User: A tryptophan stands out in this site, on one of the helices of a retrotransposon gag domain-containing protein from Dorcoceras hygrometricum.

The target, possibly a single domain, is: MREMGVVISWESFRTTFHQEYTLESYYNTKEREFVNLVQGNLKVAEYARQFSSLLSYAPHVANQEWTKQSRFLRGLRPDLFQLVLAGSPSNYAEAVDRTIDI

The starting antibody Fv is: VH: QVQLKQSDAELVKPGASVKISCKASGYIFELSLEHWVKQKPEQGLDWIGYIFESYGSTKYNEKFKDKVTLTADKSSSTASMHLNSLTSEDSAVYFCKRQEIPGQYWGQGTTLTVSS VL: DILMTQSHKFMSTSVGDRVSITCKASQDISYYVAWYQQKPGRSPKVLIYSMNRRHTGVPDRFTGSGSGTDFTLTISNVQSEDLTDYFCQQYYRVLLTFGVGTKLELK

This is the structural model for those sequences.
């Protein structure tokens, strides 16, 4: 640590600690927003935008295409999900494509 | 994973009504659609309609809207098709097809014979 | 209504051959076509969806191809169990429509 040539002051230490704590709290807040995200009253385009925006805070979902697609579809309004199902999708990727085309 | 069991073959007289049932078992997704399809010998398949099990909402092919009523009982995982005022033109094999994501599942078919 | 036309009701082949079954849609349906196999007295079995994607458990000898309105199911190295009925289906629109089928027979 001292080998890096950085002078560590009390103020520098406090600043670094507060930044790390604040960043963890921000990520926890964003991850909670993702877990709670549903389409609700949102238009499909806005739901998709928010889903994409929050996805980076849930790497266990973001890193698996199947999980990502399934979570997106499960958050749709029931009436839209009915239309997607009525289109006879054969897999999650096709179902997502149909949602976006609507 | 999902299995669909349809009711047994029916032999009925013209003018009667019949109910064909389709029961799902196994690992069942709560949100699904049940499509119904008619197949006459040496003819193609005709789509009859669907029912969205969770809300009971339906859509019918116009050709069948006065012939067919679709219902679903969520507690028993059973969809049913009611055909009224039967004629010889209604003699066919009827299939239910359960649409989930990502899967589709077909019942074994129910043969309906309308004969005087 | 989207009409699905299979121009050949019957096609003759031999075990080990390669055969192509065609289907034409009355309008552009993108890639929303499925192919089914149906043996006598049984329910349809999906082989291909999304034009060229094989359903789980379907042998590699079944392949799908096409574009927009013209679609093909190809069976390479035909086996005796493949000598049955095949039909296409569009699912571009909810009002599902099906080809009348092509029966694959022994030459």

How do they meet?

Model: Every structure and binding effect here is computed, and none is measured. H: and L: mark the antibody's heavy and light chains, each numbered sequentially, and unprefixed residues are the target's. That tryptophan is W66. The heavy chain mainly covers F81, Q82, L85 and A86, while the light chain faces the more polar S90, N91, E94, D97 and R98.

User: The first step swaps L to R at position H:31, L to V at H:33 and Q to Y at H:99. What happens?

Model: Predicted binding is improved, making this the current lead. H:Y99 keeps the glutamine's contacts with L85, S88 and P89 and adds a hydrogen bond to Q69. H:V33 still rests on L85 and A86, and H:R31 on F81, though near the like-charged R74. The new bond may help, but the swaps share the credit.

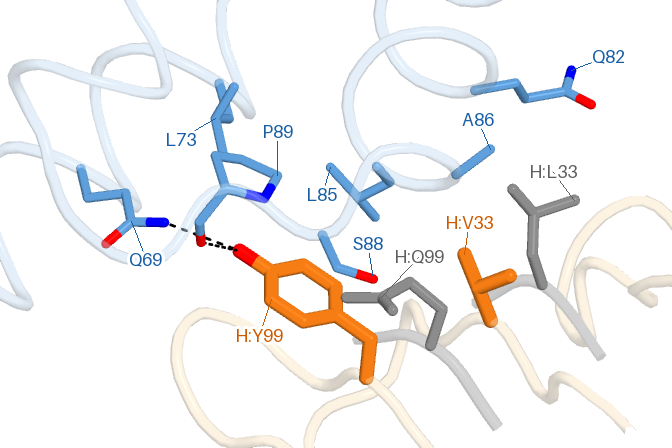
Q to Y at H:99 and L to V at H:33, with old side chains gray, new ones orange, and target residues including Q69, L85 and P89 blue. Only one of the repeated predictions is pictured each time, with dashes for its possible hydrogen bonds; the text follows the consensus of the predictions, so the two can differ.

User: What about Y to R at H:55 with Y to W at L:91?

Model: Predicted binding is sharply reduced, and the lead stays. H:Y55 lay against Q82, while L:Y91 hydrogen-bonded to E94 and, through its backbone, to R98. The variant has no reliable placement, so its contacts are uncertain and neither swap can be singled out.

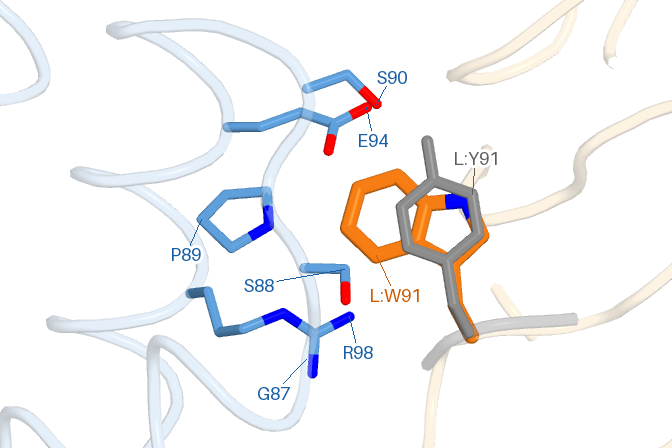
Y to W at L:91, overlaid on the earlier pose near G87, E94 and R98.

User: And F to I at H:52?

Model: This becomes the current lead, as predicted binding is improved. The phenylalanine touched F81, Q82 and L85. Isoleucine touches only Q82, while H:Y55 gains contact with F81. Perhaps the smaller side chain lets its neighbor settle against the helix.

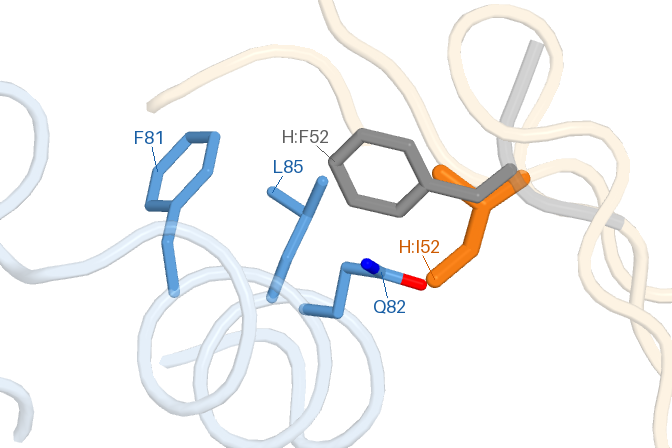
F to I at H:52, beside F81, Q82 and L85.

User: How does S to L at L:50 fare?

Model: Predicted binding is greatly reduced, so the swap is dropped. Serine hydrogen-bonded to N91 and E94, which leucine's side chain cannot do. No trustworthy pose emerges, but a bulky, nonpolar group plausibly suits this polar spot poorly.

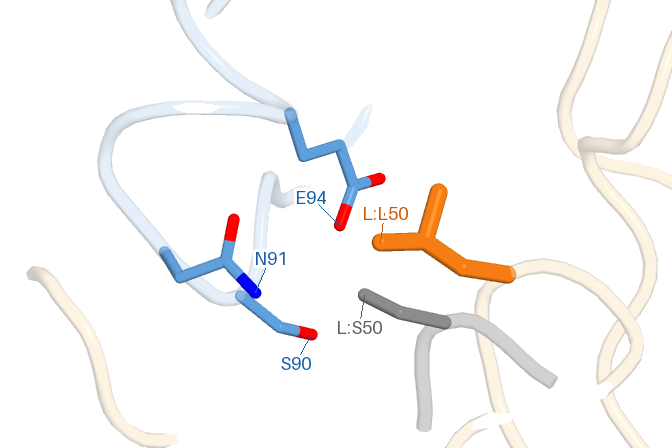
S to L at L:50, near S90, N91 and E94.

User: Suppose it is S to M at L:50, with Y to E at L:31?

Model: The lead holds, because predicted binding is again much reduced, with no dependable pose. Methionine also removes the serine hydroxyl. L:Y31 leaned on E94 and hydrogen-bonded to D97, and glutamate would bring negative charge toward both. Either swap could be responsible.

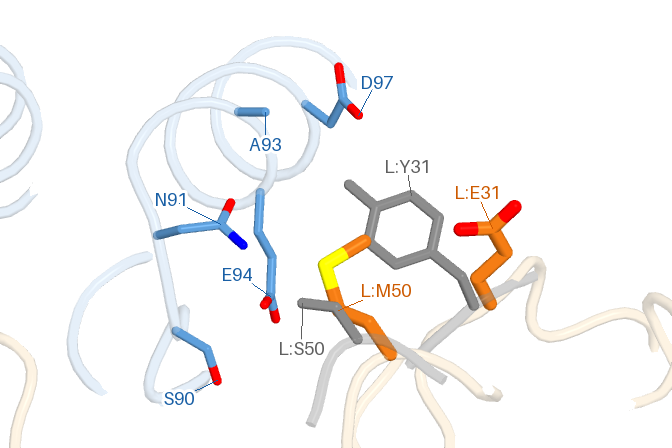
S to M at L:50 and Y to E at L:31, near N91, E94 and D97.

User: What does Y to F at H:99 do?

Model: Predicted binding is reduced, and tyrosine stays. The ring still sits against L85, S88 and P89, but the hydrogen bonds to Q69 and the P89 backbone disappear. Since only a hydroxyl is removed, that group appears to matter.

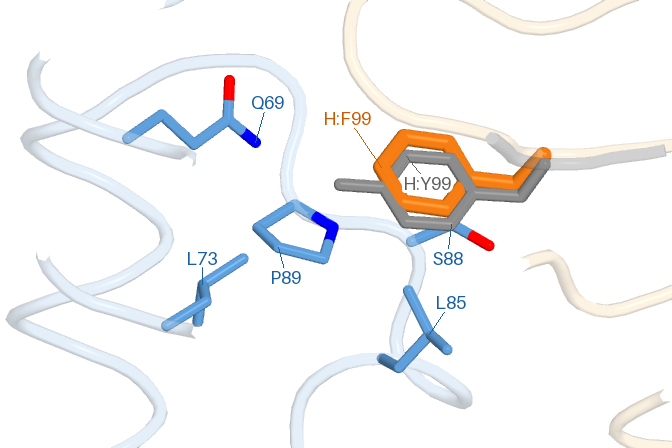
Y to F at H:99, among Q69, L85, S88 and P89.

User: And S to G at H:32?

Model: It leaves predicted binding essentially unchanged and is not kept. Serine and glycine both merely graze L85, so there seems little to lose, and a new contact between H:I52 and L85 brings no clear benefit.

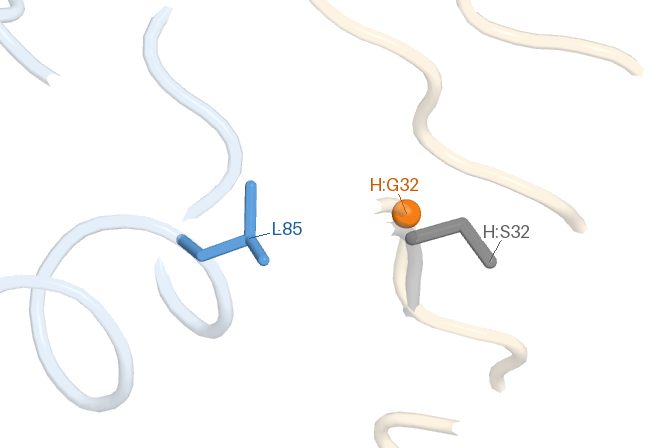
S to G at H:32, near L85.

User: What comes of Y to N at L:91 with Y to R at L:92?

Model: Predicted binding is improved, and both enter the current lead. L:N91 gives up the tyrosine's hold on E94, keeps its backbone bond to R98, and adds side-chain hydrogen bonds to R98 and the G87 backbone. L:R92, like its predecessor, only brushes R98. Elsewhere, L:Y32 gains a bond to D101 and L:S50 loses its bond to N91. A compact polar residue may suit L:91, though this step cannot separate the swaps.

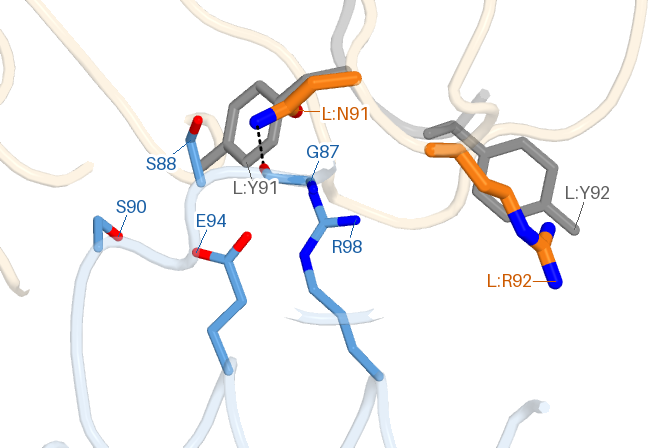
Y to N at L:91 and Y to R at L:92, near G87, E94 and R98.

User: How about Y to L at H:99, P to F at H:102 and Y to F at L:49?

Model: Here predicted binding is heavily reduced, and none is adopted. The pose shifts. H:L99 touches L85 and A86 but loses the tyrosine's hydrogen bonds, H:F102 meets W66 as proline did, and L:F49 moves from S90 to G87 and S88. Losing the H:99 hydroxyl again probably contributes, but the other swaps may too.

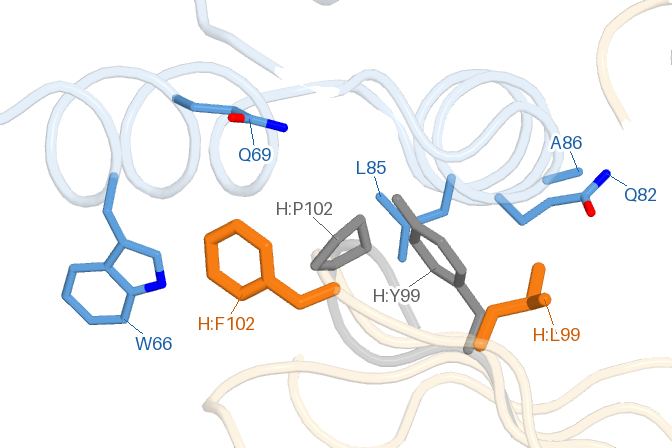
Y to L at H:99 and P to F at H:102, with the old binder overlaid on the new pose near W66, Q69 and L85.

User: What follows from Y to R at L:49 and L to F at L:96?

Model: The pair gives a new current lead, with predicted binding improved. L:R49, a framework residue, lies against S90 as tyrosine did, and L:R53 gains a hydrogen bond to S90. L:F96 reaches A86 and G87, where leucine had no lasting contact. The ring may fill space left by these small residues, although neither swap is tested alone.

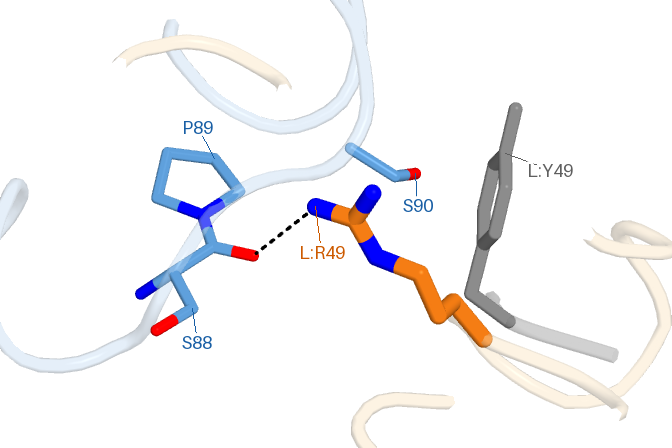
Y to R at L:49, beside S88, P89 and S90.

User: Now I to P at H:101, H to Y at L:55 and N to S at L:91?

Model: Predicted binding is about level, so the lead stands. Isoleucine nestled against Q69, S70, L73 and L85, whereas proline only skims W66 and L85. L:S91 preserves the bonds to R98, and touches G87 and bonds to its backbone, a bond the current lead no longer shows. Neither residue at L:55 makes steady contact. Gains and losses may cancel.

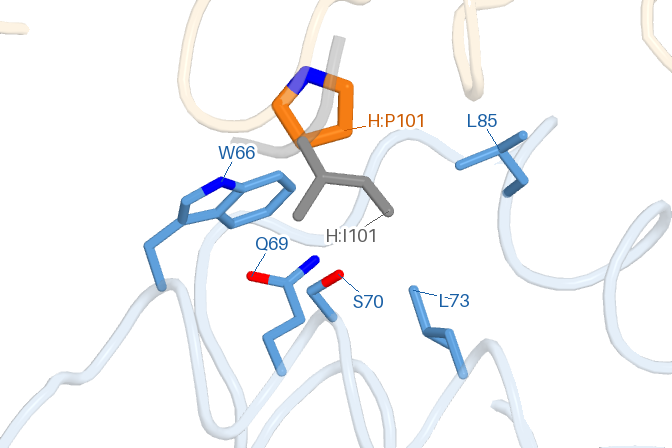
I to P at H:101, near W66, Q69, S70, L73 and L85.

User: And I to P at H:101 with S to K at L:30?

Model: Predicted binding is effectively unchanged, and neither is carried forward. Proline again trades the isoleucine's packing for glancing contacts. L:K30 just reaches D97 and D101, where serine had no steady partner. L:R92 gains a salt bridge to D101 as L:Y32 loses its hydrogen bond there, possibly an even exchange.

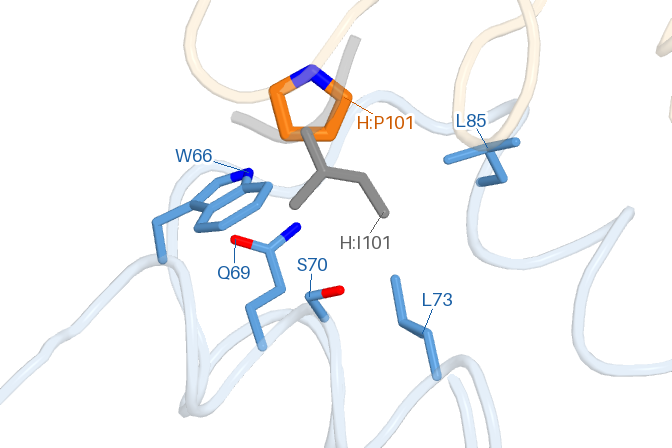
I to P at H:101, with W66, Q69 and L85 among the surrounding residues.

User: What if I to P at H:101 comes with P to R at H:102 and N to S at L:91?

Model: The lead remains, with predicted binding much the same. H:P101 keeps Q69 and S70 but releases L73 and L85. H:R102 takes over the contact with W66, and L:S91 again engages G87 and R98, suggesting serine can stand in for asparagine.

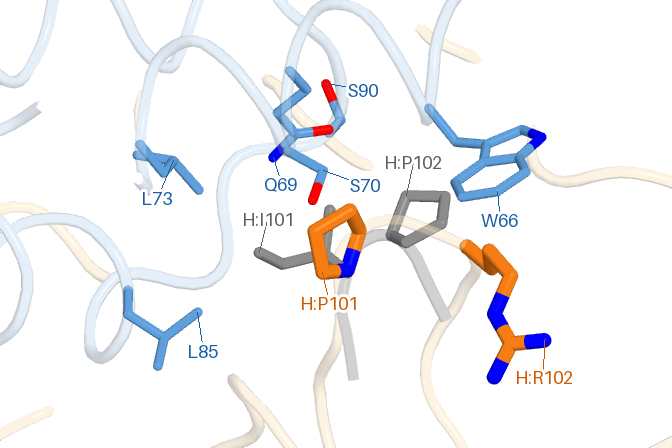
I to P at H:101 and P to R at H:102, near W66, Q69 and S70.

User: And just I to P at H:101 with P to R at H:102?

Model: Once more predicted binding is practically unchanged, and the pair is set aside. Both new residues touch W66, and proline keeps Q69 and S70. The contacts do not explain why leaving L73 and L85 costs so little.

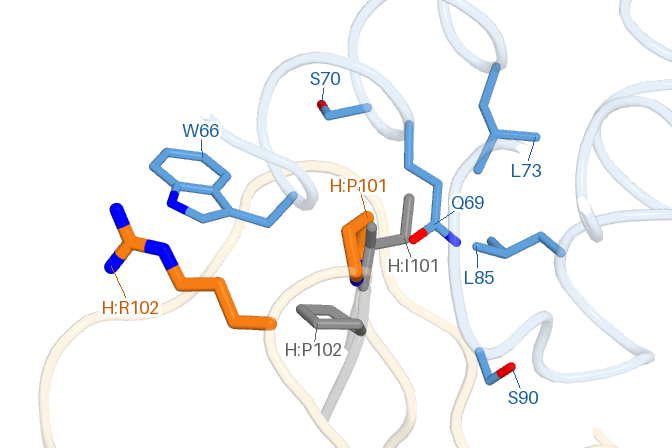
I to P at H:101 and P to R at H:102, facing W66, Q69, S70 and L73.

User: What about S to A at H:32 with N to S at L:91?

Model: Predicted binding is virtually unchanged, so the lead is retained. Alanine loses the serine's faint touch on L85. L:S91 maintains the bonds to R98 and contacts G87, while L:F96 lets go of G87. Both positions seem to tolerate these small alternatives.

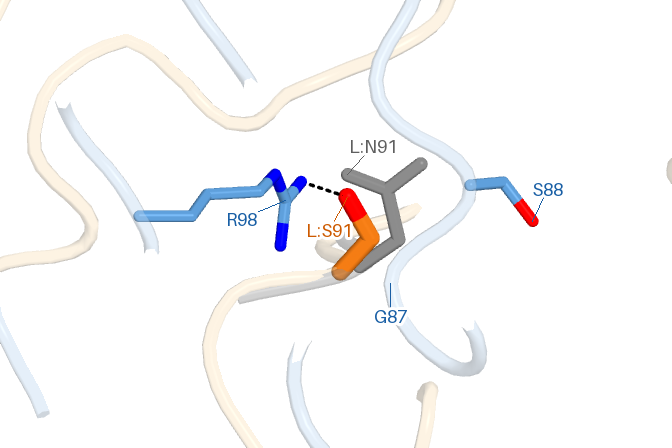
N to S at L:91, beside G87, S88 and R98.

User: Which design is best overall?

Model: The one carrying H:R31, H:V33, H:I52, H:Y99, L:R49, L:N91, L:R92 and L:F96. Its predicted binding is greatly improved over the start, and its interface is confidently modelled.

Its sequence is: VH: QVQLKQSDAELVKPGASVKISCKASGYIFERSVEHWVKQKPEQGLDWIGYIIESYGSTKYNEKFKDKVTLTADKSSSTASMHLNSLTSEDSAVYFCKRYEIPGQYWGQGTTLTVSS VL: DILMTQSHKFMSTSVGDRVSITCKASQDISYYVAWYQQKPGRSPKVLIRSMNRRHTGVPDRFTGSGSGTDFTLTISNVQSEDLTDYFCQQNRRVLFTFGVGTKLELK

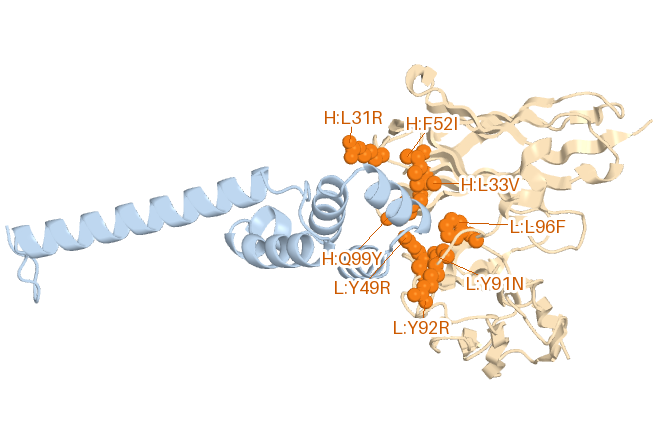
The whole final complex, with the target pale blue, the binder pale orange and side chains that differ from the start as orange spheres.

User: So what does this target want from a binder?

Model: The predictions favor tyrosine at H:99, covering L85, S88 and P89 while hydrogen-bonding to Q69 and the P89 backbone. Along F81, Q82 and L85, they prefer isoleucine to phenylalanine at H:52, next to H:Y55. On the polar side, they favor serine at L:50 for S90 and E94, with L:Y31 and L:Y32 retained against D97, R98 and D101. Asparagine or serine at L:91 to engage R98, and phenylalanine at L:96 over A86 and G87, are also favored, though only tested in combinations. H:32, H:101 and H:102 tolerate some variation.

The predictions argue against removing the H:99 hydroxyl or putting a large nonpolar residue at L:50. Less certainly, they warn against an acid at L:31, arginine at H:55 and tryptophan at L:91.